Designing a minibinder for a Prevotella disiens leucine-rich repeat protein

A phenylalanine on a strand near the C-terminus marks the binding site of this target, a leucine-rich repeat domain-containing protein from Prevotella disiens. A 63-residue minibinder is modelled with its first strand paired alongside. All structures here, and all verdicts on binding, are computed rather than measured.

Target sequence: MKQKLYSLLVLLGLSATMHAQTEQKLVMKIAPNATAVKFSFKLDGATELKVDFGDESKTFTGNSTDFSEVAYTFAVPSAEERTITVDATNLFTLRGPAAASKIVGVTEVVSDKLANLELAYSDLTTHSTLDLSKCPNLVNASLSSTNLTDIVLPKSEKLSSVIVSPGLTATGSLKSINLEDAPNLTTIGITGASIQYIDLSKHKLLETLIFNFPVKYKDYAK

Starting binder: MRARLHMLDPDDEDAEFVFVIKRKDGKLRPYIISPEDGESREISLEEFLEIAKENKFYIRIEE

A model of the two together, with the target as the first chain:
């Protein structure tokens, strides 16, 4: 009896988490002591987004043309990071808050439909690797002021824009980005003293490149 | 979107500058943006590559 019940619970557990583990999902980390989290989204081919907040799962109505909001207040305070899992099956756009973001990490993204990832102004220092290699239809990654150190881009002809840049008072922290795997980039915005070699010889569609690096003052101040 | 500039310090020889390279009519047109006042000045691609190399930033880019 116990062994049959345990085996059934394991099978049900695998079924209950299938949308999170090996299927289409986006996993967020939420700052310790956050009382609430917000983000916005658009959908492709669906009208509801399922989100697992850890203490409960909820659905949110959305569409392909308008941003819709996820807003959630946690019932119990947590001194630890929280994990939120978004069903990414029909996720088209994810947009973090422009201010006071409680998103401190995006630790897994598997999504065939995700086209736009907008995490600008979310401090990702404690989860500073962003792996987008499982997003084959990604078009735009807006990652300004995120303090990311490593970005893994999908091997994709569809990725058109990646922007990672510092805030007002920060220097860039980016150490690694595989730009060669995204040959059709039209816009690249990168800041970071940690990157000293960039090969863009294959990026024939590039229209805009934004970089910064230290230079000697008197020769270039004019 | 525009990258933020460091505040210019006349005693700091390694101030950060922002470079914006635009492709126009099949040509790469670099601009240097002054950290002091945010004004841009067009420079040649050859000048940009020399500035980068002088500062140990190694970029390969083609028109």
């Amino acid at each position: 009896m116990k062994q049959k019940l345990y085996s059934l619970l394991v099978l049900l557990g695998l079924s209950a988490t299938m949308h999170a583990q090996t299927e289409q999902k986006l996993v967020m980390k939420i700052a310790p002591n956050a009382t609430a989290v917000k983000f916005s989204f658009k959908l492709d081919g669906a009208t509801e987004l399922k989100v697992d907040f850890g203490d409960e799962s909820k659905t949110f109505t959305g569409n392909s043309t308008d941003f819709s909001e996820v807003a959630y207040t946690f019932a119990v305070p947590s001194a630890e990071e929280r994990t939120i899992t978004v069903d990414a099956t029909n996720l088209f756009t994810l947009r973090g808050p422009a201010a006071a973001s409680k998103i401190v990490g995006v630790t897994e993204v598997v999504s065939d439909k995700l086209a736009n990832l907008e995490l600008a102004y979310s401090d990702l220092t404690t989860h500073s690797t962003l792996d987008l290699s499982k997003c084959p239809n990604l078009v735009n990654a807006s990652l300004s002021s995120t303090n990311l150190t490593d970005i893994v881009l999908p091997k994709s002809e569809k990725l058109s824009s990646v922007i990672v840049s510092p805030g007002l008072t920060a220097t860039g922290s980016l150490k690694s980005i595989n730009l060669e795997d995204a040959p059709n980039l039209t816009t690249i915005g990168i800041t970071g003293a940690s990157i000293q070699y960039i090969d863009l010889s294959k990026h024939k569609l590039l229209e805009t490149l934004i970089f910064n690096f230290p230079v000697k003052y008197k020769d270039y101040a004019k | 979107m525009r990258a933020r500039l460091h505040m210019l310090d006349p005693d700091d020889e390694d101030a950060e500058f922002v470079f914006v390279i635009k492709r126009k009519d099949g040509k790469l047109r670099p601009y240097i943006i002054s950290p002091e006042d945010g004004e841009s000045r067009e420079i040649s691609l050859e000048e940009f590559l020399e500035i980068a190399k002088e500062n140990k930033f190694y970029i390969r880019i083609e028109e």

Each mutant is compared with the reference, the best design so far, initially the starting binder. Residues cited with numbers up to 63 are the binder's; those from 190 upward are the target's.

Binder Arg23, in the first strand, pairs with and rests against target Glu207, and hydrogen-bonds to the Leu206 backbone. Would Arg23Lys make the binder better? Probably not; predicted binding is worse. Lysine keeps the Glu207 contacts but loses the Leu206 bond, suggesting that arginine's reach and hydrogen bonding matter beyond its charge.

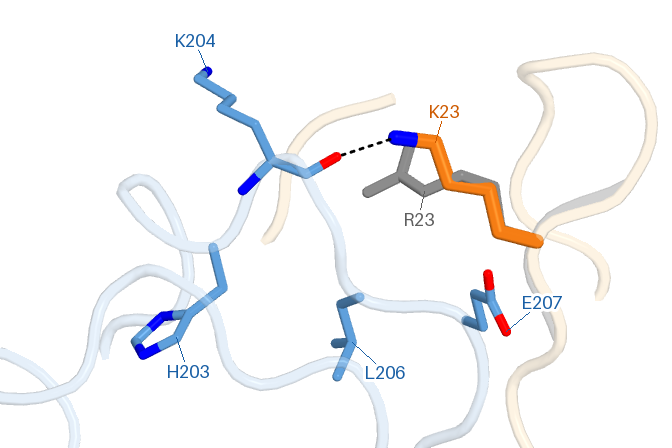
Arg23Lys near target Leu206 and Glu207, with the old side chain gray, the new one orange and target residues blue. Dashes in these pictures mark polar contacts in a single prediction; a bond that most other predictions lack is treated as absent in the text.

Asn55, in the binder's helix, touches Phe213 and Val215 and bonds to the Lys216 backbone. What would you anticipate from Asn55Asp? A steep predicted decline. No reliable binding arrangement emerges, perhaps because aspartate brings a negative charge beside hydrophobic groups and lacks asparagine's side-chain hydrogen-bond donor.

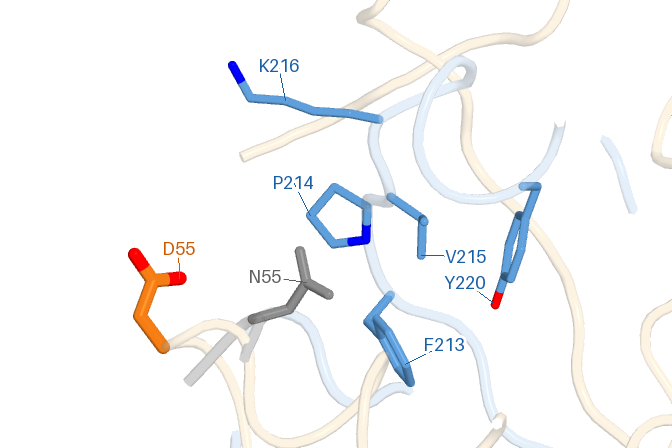
Asn55Asp near target Phe213, Val215 and Lys216.

Phe19, in the first strand, pairs with Phe211 and lies against Phe213 and Val215. Can you order Phe19Leu without worrying about losing binding? No, binding is expected to drop sharply. Leucine retains the pairing and Phe213 but misses Val215, so the larger ring probably fills this hydrophobic patch better.

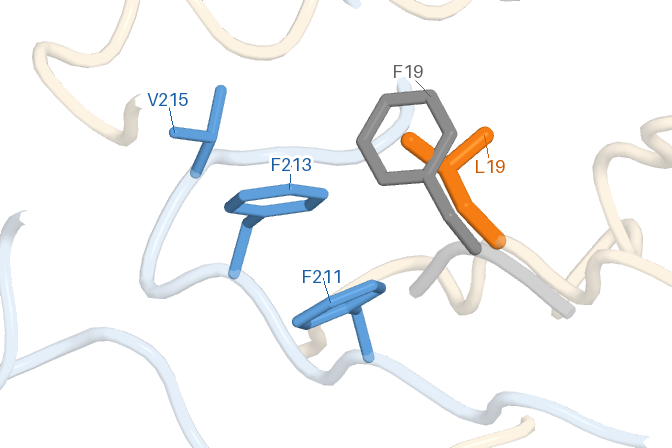
Phe19Leu near target Phe211, Phe213 and Val215.

Neighboring Val20 rests on target Ile210. Does Val20Ile gain or lose affinity? It gains predicted affinity and becomes the reference. Isoleucine still meets Ile210, and its extra carbon may improve the fit. Elsewhere, binder Pro35 and Glu36 pick up contacts with Tyr217, which could also contribute.

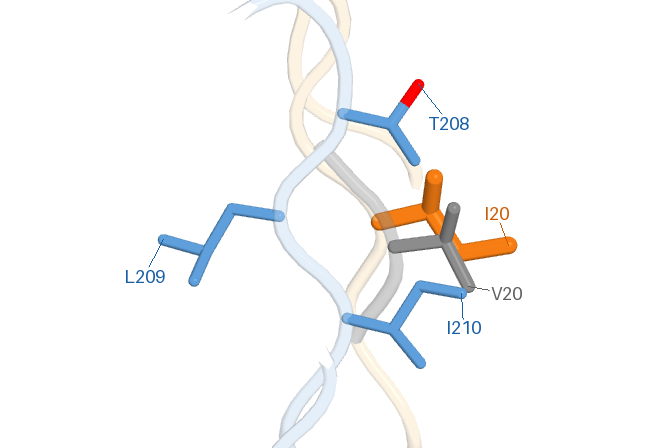
Val20Ile near target Thr208, Leu209 and Ile210.

Phe17, in the same strand, pairs with Phe213 and touches Val215 and Tyr217. Is Phe17Ile an upgrade or a downgrade? A predicted downgrade. Isoleucine keeps both packing partners and adds Tyr220, but its backbone now bonds to Val215, displacing binder Ala15 from that role. The branched side chain may disturb the strand alignment.

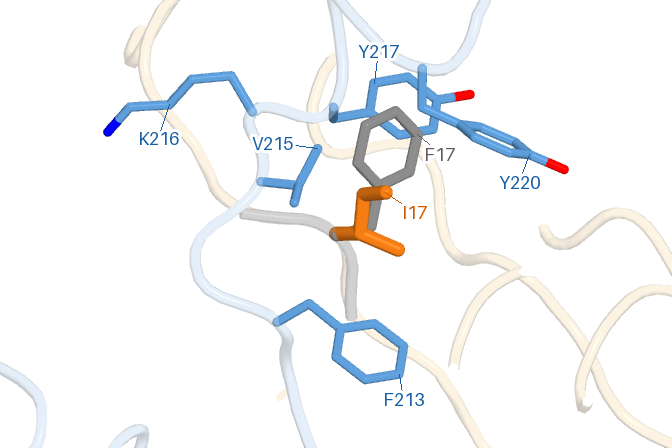
Phe17Ile near target Phe213, Val215, Tyr217 and Tyr220.

Asp14, early in the first strand, only grazes Pro214, Val215 and Lys216. Would Asp14Gln make the binder better? Probably, yes; modelled binding improves, and the mutation joins Val20Ile in the reference. Glutamine settles against Pro214 and Lys216, plausibly through its longer reach, while binder Asn55 gains hydrogen bonds to Asp219 and the Lys216 backbone.

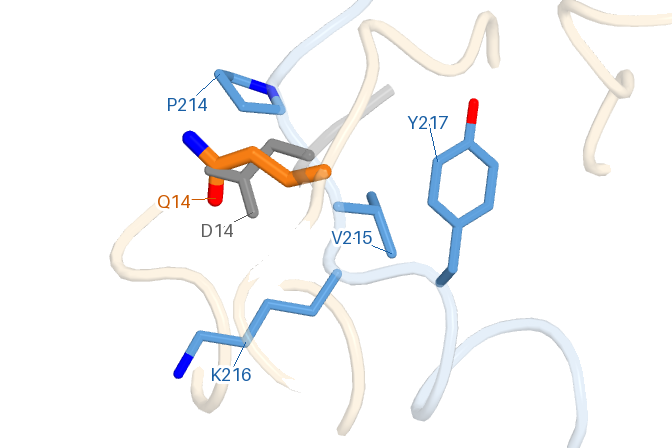
Asp14Gln near target Pro214, Val215 and Lys216.

Phe57, in a binder loop, nestles among Gln196, Ile198, Phe211 and Phe213. If you try Phe57Met, what outcome do you anticipate? A decline in computed binding. Methionine trades Gln196 for Gly192 and Ile195 and keeps the rest. The contacts alone do not explain the loss, though a rigid ring may suit the target's phenylalanines better than a flexible chain.

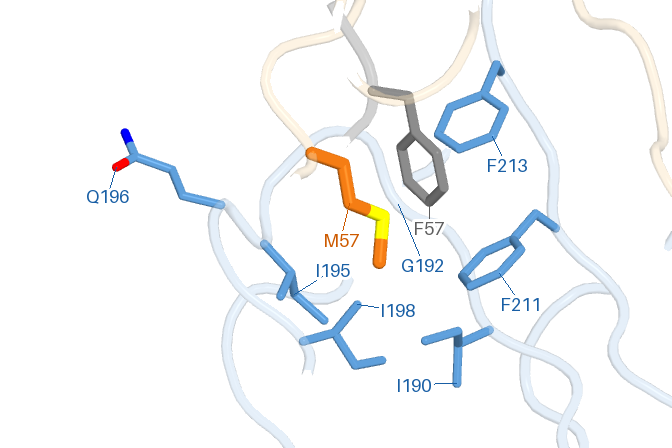
Phe57Met near target Ile195, Ile198, Phe211 and Phe213.

Arg23 still holds Glu207 and the Leu206 backbone. Is Arg23Tyr safe to order? No, predicted binding falls a long way. Tyrosine keeps only the backbone pairing with Glu207, and the binder shifts, bringing its N-terminus against Leu200, Ser201 and Leu206. A stiff ring apparently cannot reproduce arginine's link to Leu206.

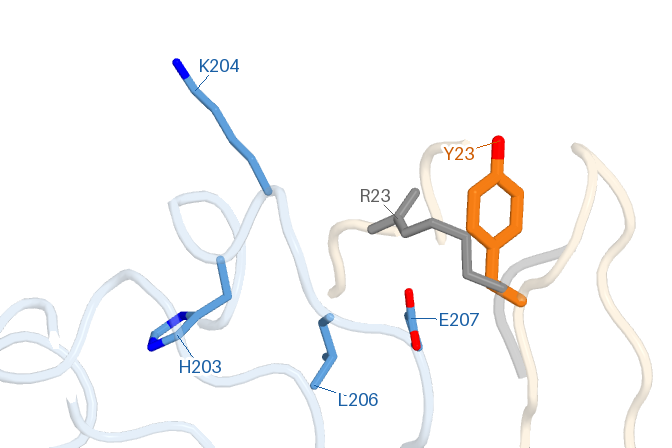
Arg23Tyr near target Leu206 and Glu207.

Ala52, in the helix, touches Phe213. Does Ala52Ile gain or lose affinity? It is predicted to lose a great deal. Isoleucine meets Phe211 instead, binder Phe48 leaves Phe213, and Asn55 loses its bonds to Lys216 and Asp219. The added bulk likely stops the helix from seating closely.

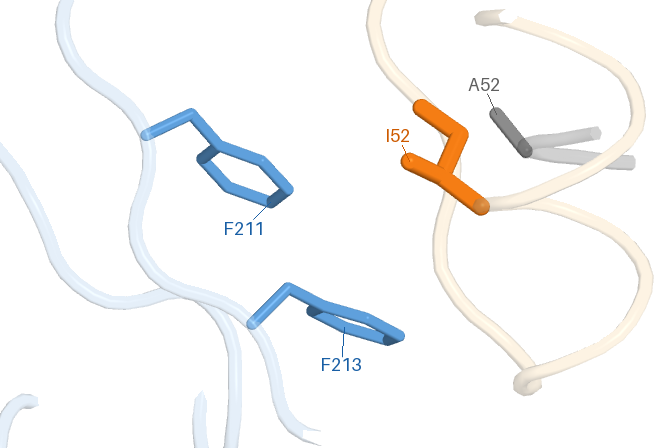
Ala52Ile near target Phe211 and Phe213.

Ala15, in the first strand, pairs with Val215 and sits against Tyr217. Is Ala15Leu an upgrade or a downgrade? A downgrade in modelled binding. Leucine preserves both contacts, yet binder Glu13 and Phe17 no longer pack against Tyr217, suggesting that it crowds its neighbors away from the ring.

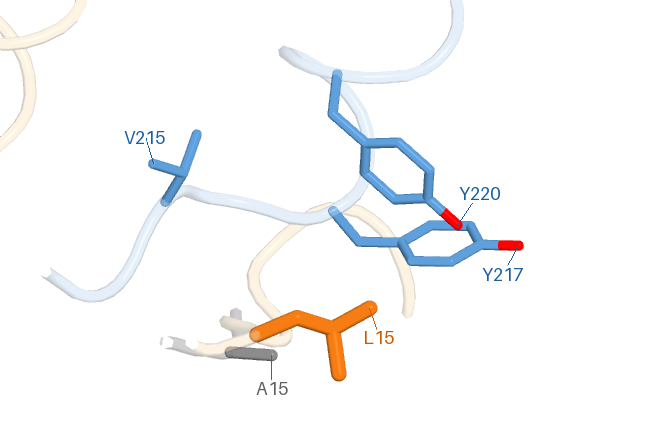
Ala15Leu near target Val215, Tyr217 and Tyr220.

Would Ala15Ser, which adds a hydroxyl to the methyl touching Tyr217, make the binder better? Probably not; the prediction is worse. Serine keeps the Val215 pairing, but both it and Phe17 lose Tyr217. Together with the leucine result, this points to a spot for something both small and nonpolar.

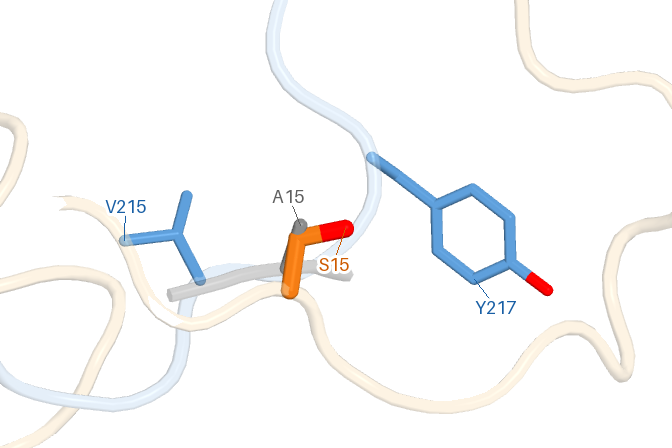
Ala15Ser near target Val215 and Tyr217.

Arg23 bonds to the backbones of both Leu206 and Glu207. What would you anticipate from Arg23Pro? A large decline in predicted binding. The binder can no longer be placed with confidence. Proline lacks both arginine's side-chain donors and a backbone NH, so it probably undermines the strand pairing as well as the Leu206 bond.

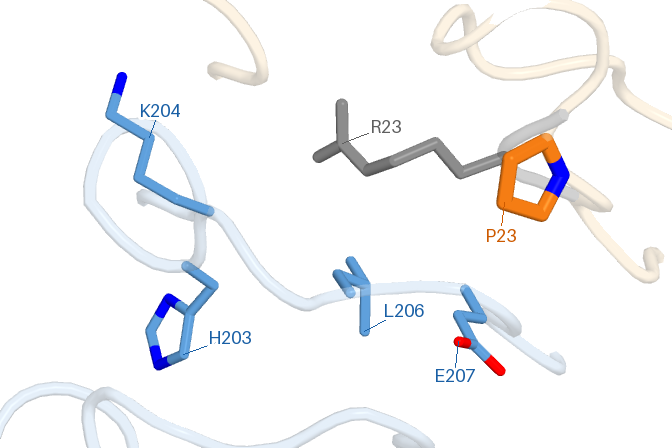
Arg23Pro near target Leu206 and Glu207.

Ile32, in the second strand, leans on Tyr220. Can you order Ile32Thr without risking binding? No, binding is expected to drop. Threonine makes no lasting contact with the target, presumably being too short and polar to cover the tyrosine ring.

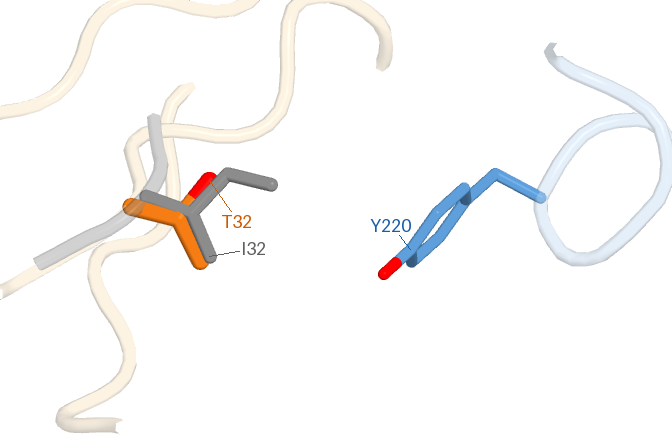
Ile32Thr near target Tyr220.

Glu16, in the first strand, hydrogen-bonds to Asn212 and the Phe213 backbone while touching Phe213 and Pro214. Does Glu16Pro gain or lose affinity? Its computed affinity falls heavily. Proline holds no persistent target contact, and neighboring Phe17 loses its pairing with Phe213. Missing glutamate contacts and a distorted strand may both contribute; this mutant cannot separate them.

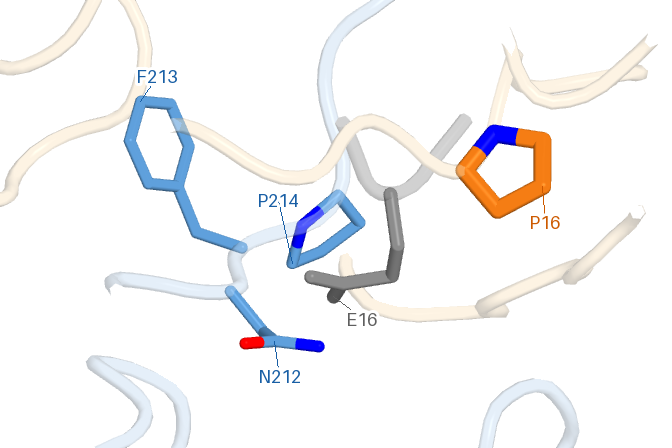
Glu16Pro near target Asn212, Phe213 and Pro214.

Ile21, further along that strand, pairs with Leu209 and presses against Leu209 and Phe211. Is Ile21Ser an upgrade or a downgrade? A major predicted downgrade. Serine merely brushes Glu207 and Thr208, and even distant Glu13 and Gln14 lose contacts. Isoleucine's hydrophobic bulk seems to help anchor the whole strand.

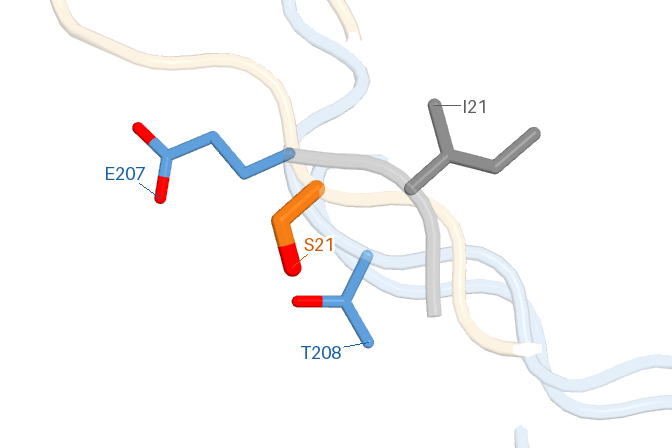
Ile21Ser near target Glu207 and Thr208, with the reference binder overlaid on the mutant's pose.

The best design overall carries Val20Ile and Asp14Gln. It is predicted to bind far better than the starting binder, and its interface is modelled with confidence.

Final binder: MRARLHMLDPDDEQAEFVFIIKRKDGKLRPYIISPEDGESREISLEEFLEIAKENKFYIRIEE

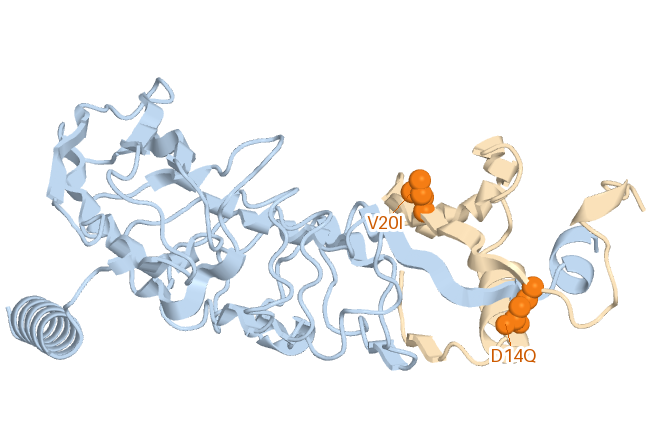
The final complex, with the target pale blue, the binder pale orange and the side chains from Asp14Gln and Val20Ile as orange spheres.

For this target, the predictions favor a binder whose backbone, from Glu13 to Arg23, pairs along target Tyr217 to Glu207, while Tyr58 and Arg60, untested here, pair with the stretch from Gln196 to Ser201. Around target Phe211, Phe213 and Val215, they prefer phenylalanine at binder positions 17, 19 and 57 to the nonaromatic replacements tried. Isoleucine suits positions 20, 21 and 32, facing Ile210, Leu209 and Tyr220 respectively, and alanine suits the apparently tight positions 15 and 52.

Among polar residues, the predictions favor glutamine at 14 to reach Pro214 and Lys216, glutamate at 16 beside Asn212, arginine at 23 for the Leu206 backbone, and neutral asparagine at 55. They argue against proline in the pairing strand, bulk at 15 or 52, small polar side chains at 15, 21 or 32, and a negative charge at 55.